# Designing a minibinder around a tyrosine of a DUF6155 protein

A tyrosine sits at the end of a helix in our target, a DUF6155 family protein from Sporosarcina, offering a broad ring to pack against and a hydroxyl for hydrogen bonding. We approach it with a 63-residue minibinder. Every structure and binding outcome here comes from computation, and none from measurement.

Target sequence: MKLTISELKKHLKQLDSNEIIQLIAELHKIDEKAQLFFSLQFEGEETAQELLIQEKTQMKKDFSFTRRGVLKLHLPDVKKRIREFAKLTNDRMRITDLQLFFVELGTEFTVTYGDIDEAFYTNMENMFAQVIKTCESNEELYKAFHSRLRQVVSDSIGTGWGYHDILSDLYENLEFHYDNEEDY

Starting binder: MELTPEQQRLAERFAEKYREFLEARAANPAYEDPPAEGAVVIMARRFGLDPDEFERLVQDILR

Here is the predicted structure of the unmutated complex.
Amino acid sequence: MKLTISELKKHLKQLDSNEIIQLIAELHKIDEKAQLFFSLQFEGEETAQELLIQEKTQMKKDFSFTRRGVLKLHLPDVKKRIREFAKLTNDRMRITDLQLFFVELGTEFTVTYGDIDEAFYTNMENMFAQVIKTCESNEELYKAFHSRLRQVVSDSIGTGWGYHDILSDLYENLEFHYDNEEDY
Amino acid sequence: MELTPEQQRLAERFAEKYREFLEARAANPAYEDPPAEGAVVIMARRFGLDPDEFERLVQDILR
Repeated sequence: MKLTISELKKHLKQLDSNEIIQLIAELHKIDEKAQLFFSLQFEGEETAQELLIQEKTQMKKDFSFTRRGVLKLHLPDVKKRIREFAKLTNDRMRITDLQLFFVELGTEFTVTYGDIDEAFYTNMENMFAQVIKTCESNEELYKAFHSRLRQVVSDSIGTGWGYHDILSDLYENLEFHYDNEEDY
Repeated sequence: MELTPEQQRLAERFAEKYREFLEARAANPAYEDPPAEGAVVIMARRFGLDPDEFERLVQDILR
């Protein structure tokens, strides 16, 4: 049986400050996510950057093969790590960076090794569309990422399943959106 | 060997990505790089070749 948030708060309200501090310290000792949470609260910028680097490093490893040619890539797990990173950091700039990196690696992968399957392309397209939508709603992110977005579209030339066309359409709509922001 | 335009593109891209591995392997056939070896196996299958045949194909492209 897990305590609910309401039950937990009820118990905590009966503790003094020192008892609460000790309880939090014990949680920190036993749970790696709690350690990261506290680091993000108190040393946020450095911790978020280190975590981003770690996630990018792991993602590169995910886009590889065993010696016998067995694909190590499991897209649901990769996407889960991106969601976990997003929850932990709540850092729109770094979240968008990691999401776009996913598409960059996927594009390089299919350009290098050829067609994977329809689901692979759908996953890349959906993530790219998500980044596009984020940049559409936030001009600072657009300015930060538009060059990389354009490069991914260019790199996707020669891929199958309409991938290049879909990415190109998404990027062009983003550019058109900001051109229309000039009101005419 | 007769390659389709797509096969030629893939082989050239592979040769560039794995240049260091391919050069090391040409100099020493016992050189090991498990991820690169796995990539050779996958691409050989796509080309309908044995891994050794594919490796020779992309080594020739590097020339």

That tyrosine is the target's Y113. Its helix also presents E108, V111 and T112, then runs into a loop at G114 and D115. Another target loop, from S64 to G69, displays F65 and R67. The binder's first helix lies along the target helix, while its second reaches both loops.

Each round mutates the best design so far and is judged against it. Mutations are always in the binder, and in the contacts we discuss, residues numbered 64 and above are the target's.

## The helices facing Y113

What happens if we make I42F and R46K together in the second helix? Computed binding goes up. I42 lay against the target's F65 and G69, and the larger phenylalanine reaches Y113 as well. K46 keeps arginine's hydrogen bond to the D115 backbone but gives up Y113 and G114. Elsewhere, the binder's R45 gains hydrogen bonds to the backbone of R68 and G69, while Y18 loses Y113 and E32 loses its salt bridge to R67. A ring between the target's aromatics plausibly helps, but we cannot divide the credit. Both mutations carry forward.

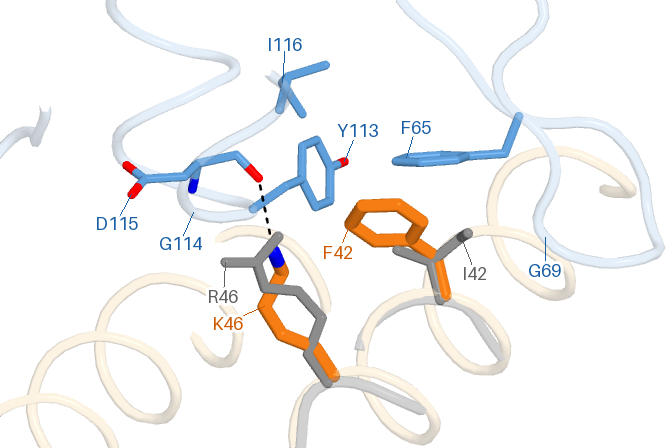
I42F and R46K near the target's F65, G69 and Y113 to I116, with old side chains gray, new ones orange and target residues blue. The close-ups each come from a single predicted structure, whose polar contacts are dashed; only those that persist from model to model count as bonds in the text.

How does the pair F14I and M43L fare, with a mutation in each helix? It comes out far behind in the prediction. Both positions still touch Y113, and K46 gains a hydrogen bond to its backbone, though E37 stops resting against R67. Branched side chains may fit the tyrosine less well than a flat ring and a flexible methionine, but either mutation could be responsible.

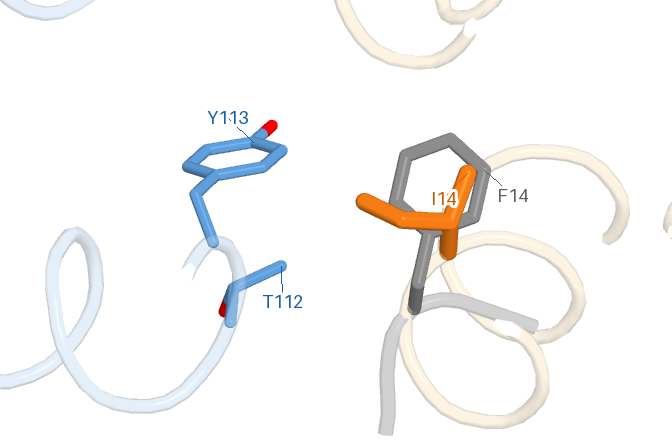
F14I beside the target's T112 and Y113.

What about Y31L, in the binder's loop, with M43A? The calculation disfavors the combination. Position 31 has no lasting target contact with either side chain. A43 still touches Y113, with much less surface to offer, and the binder's E20 now lies near the target's E108, bringing negative charges together.

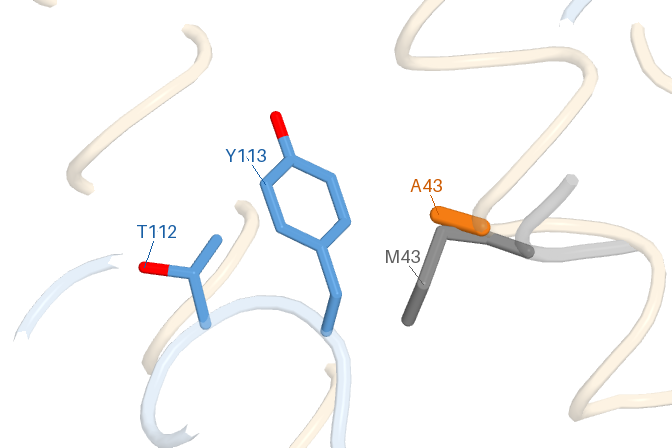
M43A beside the target's T112 and Y113.

Suppose we make R13W in the first helix? Computed binding drops sharply. Tryptophan lies against the target's V111, as arginine did, and E37 loses its packing with R67. Those contacts hardly explain so large a fall; perhaps the position needs arginine's flexibility or charge.

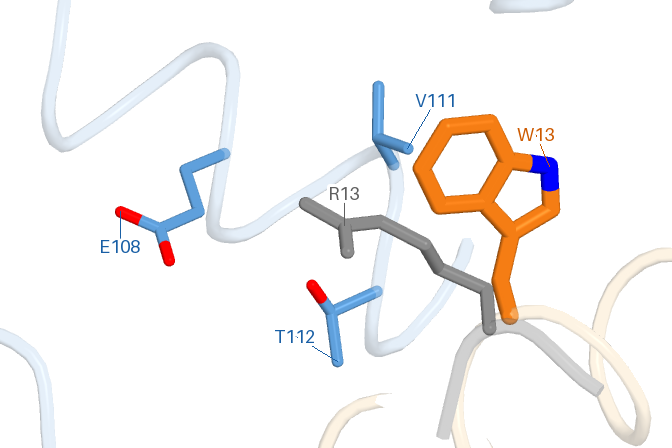
R13W with the target's E108, V111 and T112.

What does M43A do alone? It comes out behind in the prediction. Again alanine touches Y113, and again E20 approaches E108. So this mutation is costly without Y31L, probably because a methyl group cannot fill the space methionine occupies beside the ring.

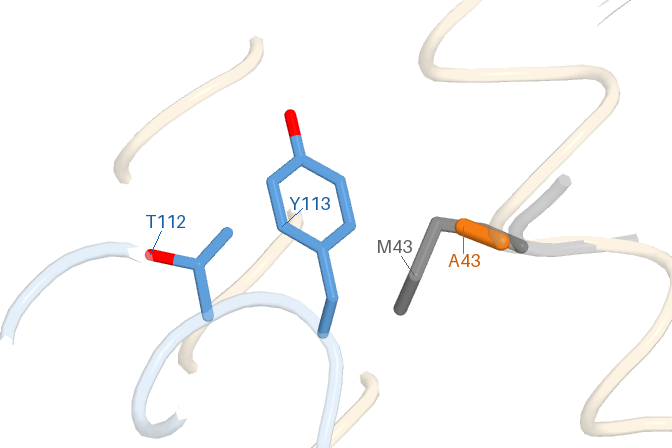
M43A, made alone, near the target's T112 and Y113.

And A39V, a helical turn away? Computed binding goes down. Valine meets the target's F65 and Y113, just as alanine did. The design even gains a backbone hydrogen bond from G38 to R67 and contact between K46 and G114, so lost contacts are not the explanation. Valine may crowd the space, and it is generally less comfortable in a helix.

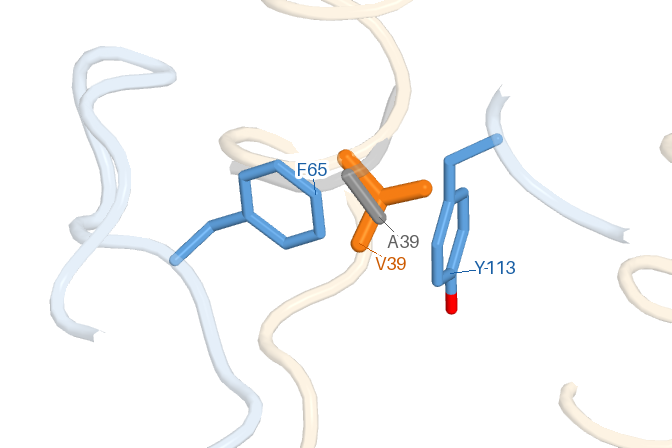
A39V with the target's F65 and Y113.

What follows from Y18H, back in the first helix? The calculation strongly favors it. Y18 has had no stable target contact since the first round, whereas histidine both rests against Y113 and hydrogen bonds to it. The E32 salt bridge to R67 and the K46 hydrogen bond to the Y113 backbone also appear, while F42 leaves G69. The shorter ring seems to place a polar nitrogen where the target tyrosine can use it. Y18H joins the best design so far.

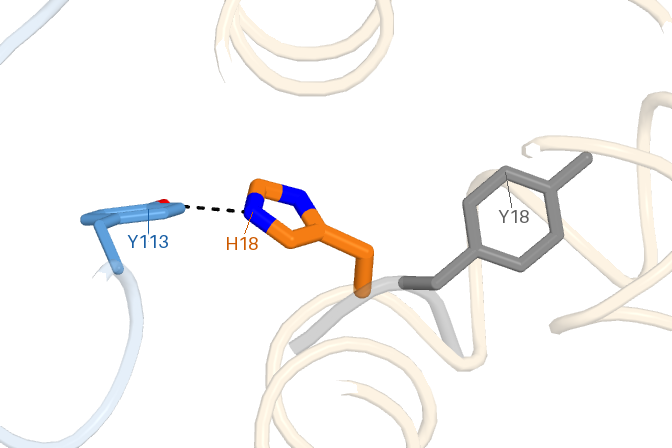
Y18H beside the target's Y113.

## The loop bearing F65 and R67

What does E37W do, early in the second helix? Computed binding stays about level. Glutamate lay along the target's R67 and formed a salt bridge with it; tryptophan only grazes it. That bridge appears dispensable, perhaps because the binder's E32 also pairs with R67. We keep E37.

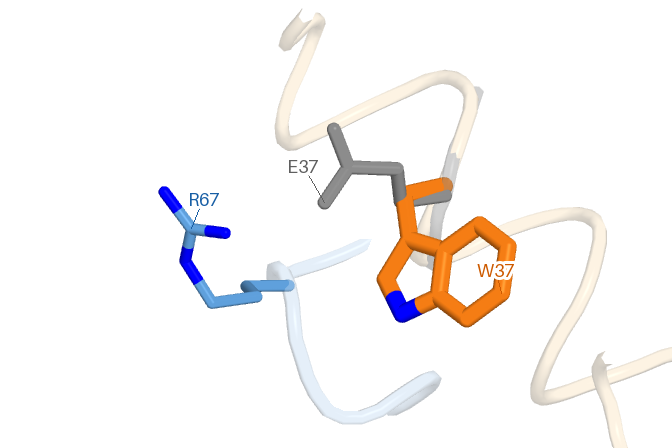
E37W beside the target's R67.

And E37Q at the same position? The prediction again shows little difference. Glutamine trades the salt bridge and packing for a hydrogen bond to R67, and the binder's R13 picks up a salt bridge with E108. Evidently position 37 can do without a charge, but the mutation is not retained.

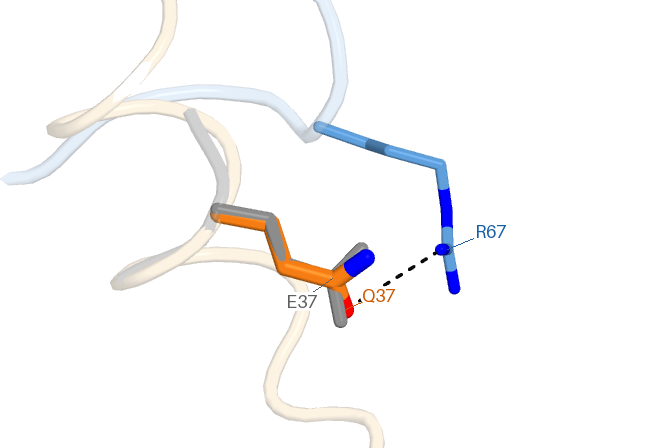
E37Q beside the target's R67.

How about P35E, close by? It comes out neither ahead nor behind in the prediction. Proline and glutamate alike merely brush the target's S64 and F65, so little at the interface seems to depend on this side chain. Proline stays.

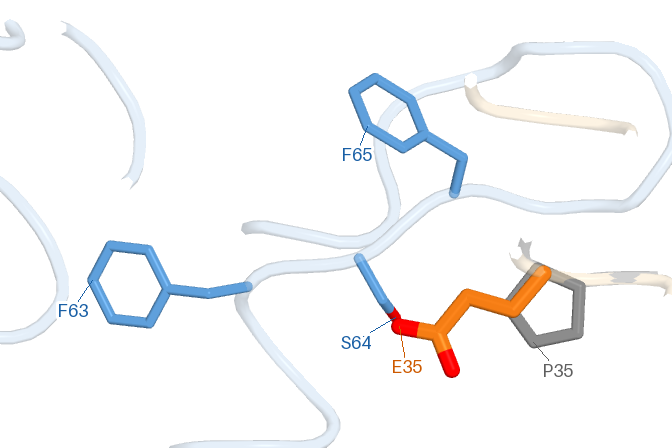
P35E near the target's F63, S64 and F65.

Where do G38N and F42M together take us? Computed binding falls. Glycine only skimmed the loop, while asparagine presses against F65, T66 and R67 and hydrogen bonds to the F65 backbone. M42 keeps F65 and Y113 and adds G69. Yet R67 loses its salt bridges to E32 and E37 and its packing with P34. The new side chain at 38 may displace that arginine, though the loss of the ring at 42 could also matter.

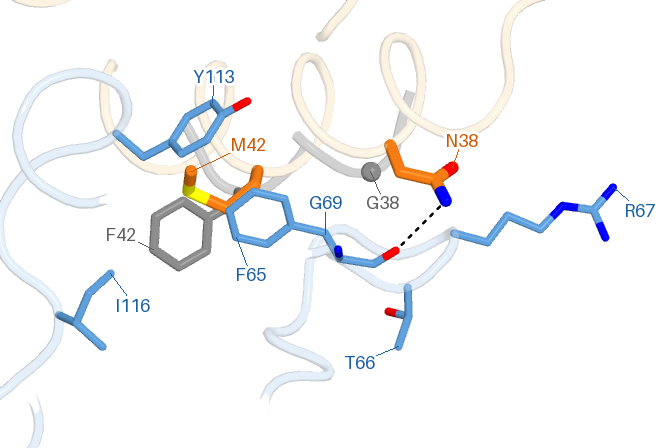
G38N and F42M among the target's F65, T66, R67, G69, Y113 and I116.

## The target helix and its end

What if we combine L10I and K46G, one in each helix? The calculation strongly disfavors the pair. L10 sat against the target's G114, whereas isoleucine only brushes T112. Glycine cannot supply lysine's hydrogen bonds to the Y113 and D115 backbone. F42 also loses Y113, although K17 gains packing with E108. Exposed carbonyls near a helix end suit a positive side chain, so removing lysine is a likely cost, but this round does not isolate it.

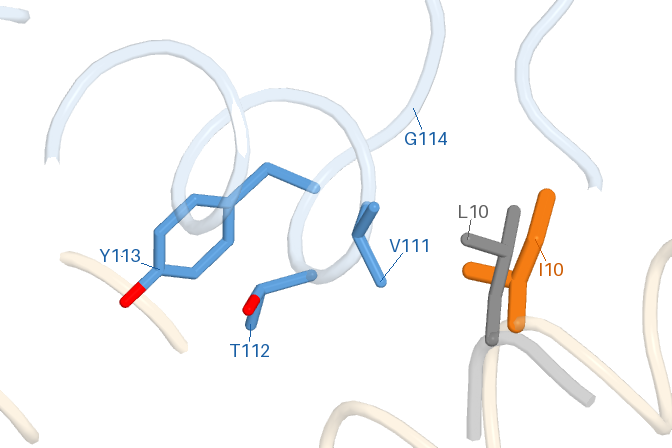
L10I near the target's V111, T112, Y113 and G114.

What comes of F14Y, which adds just a hydroxyl? Computed binding goes down steeply. The ring still meets Y113, and F42 regains G69, but H18 loses its hydrogen bond to Y113, and both E32 and P34 lose their hold on R67. The hydroxyl may be hard to accommodate without shifting the binder.

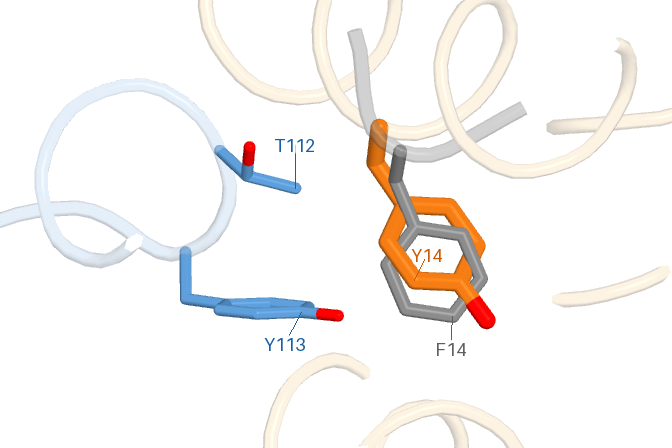
F14Y beside the target's T112 and Y113.

And F14H, with a smaller ring? This too lands far behind in the prediction. Histidine scarcely reaches Y113, and the same H18, E32 and P34 interactions disappear. Together with the earlier pair containing F14I, this suggests that position 14 needs both the shape and the nonpolar character of phenylalanine.

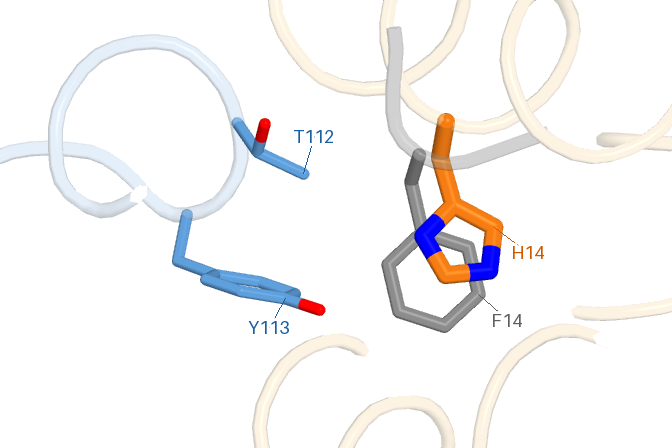
F14H beside the target's T112 and Y113.

What does R13F bring, next door? It is heavily disfavored by the calculation. Contact with V111 persists and F42 gains G69, but the H18 hydrogen bond to Y113 and the E32 salt bridge to R67 are lost. Both aromatic replacements at 13 fare poorly, so touching V111 seems insufficient. A flexible, positive side chain may suit the neighborhood of the acidic E108.

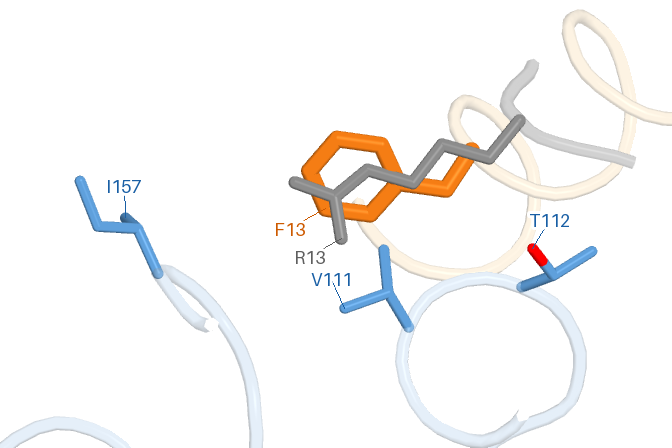
R13F with the target's V111, T112 and I157.

## Around G69 and E108

How does V41L fare in the second helix? Computed binding barely moves. Valine touches the target's R68 and G69, and leucine only R68, which suggests that the G69 contact here contributes little. We stay with valine.

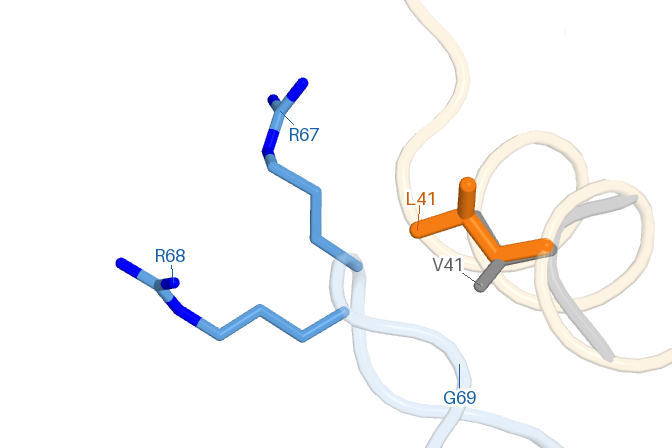
V41L near the target's R67, R68 and G69.

What about K17R in the first helix? The calculation has no clear preference. Arginine preserves lysine's salt bridge to E108 and its contact with T112, and R13 also pairs with E108, to no evident benefit. Either long, positive side chain appears to serve, and K17 remains.

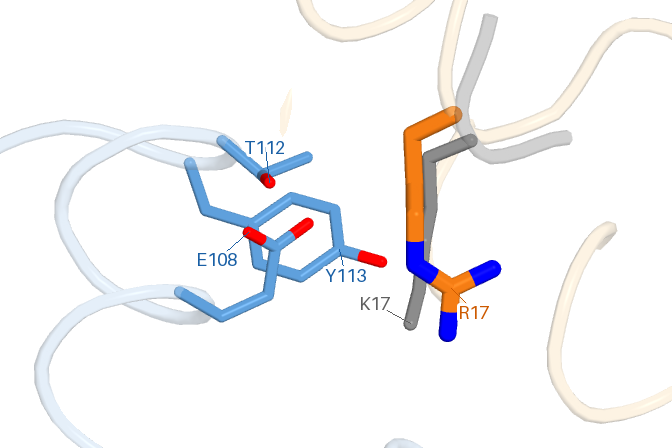
K17R with the target's E108, T112 and Y113.

## What the target asks of a binder

The best design overall carries Y18H, I42F and R46K. It comes out far ahead of the start in the prediction, with a confidently modelled interface.

Final binder: MELTPEQQRLAERFAEKHREFLEARAANPAYEDPPAEGAVVFMARKFGLDPDEFERLVQDILR

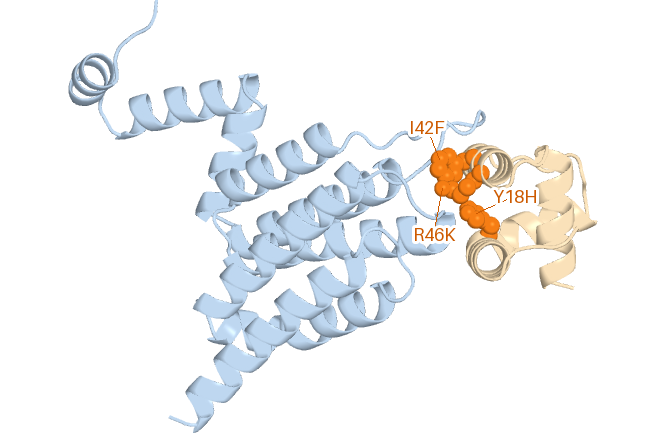
The final complex, with the target pale blue, the binder pale orange and side chains that differ from the start as orange spheres.

The predictions favor a close-fitting enclosure for the target's Y113: phenylalanine at binder position 14, a hydrogen-bonding histidine at 18, a small alanine at 39 and methionine at 43. F42 spans Y113 and F65, and K46 bonds to the backbone at the helix end, though these two were only tested alongside other mutations.

Around that core, the favored design keeps arginine at 13 against V111, a positive side chain at 17 for E108, and L10 against G114. E32 and P34 hold R67, while positions 35, 37 and 41 tolerate the substitutions tried.

The calculations argue against aromatic rings at 13, polar rings at 14, valine at 39 and alanine at 43. With less certainty, because the evidence comes from pairs, they also discourage enlarging G38 or removing the side chain at 46.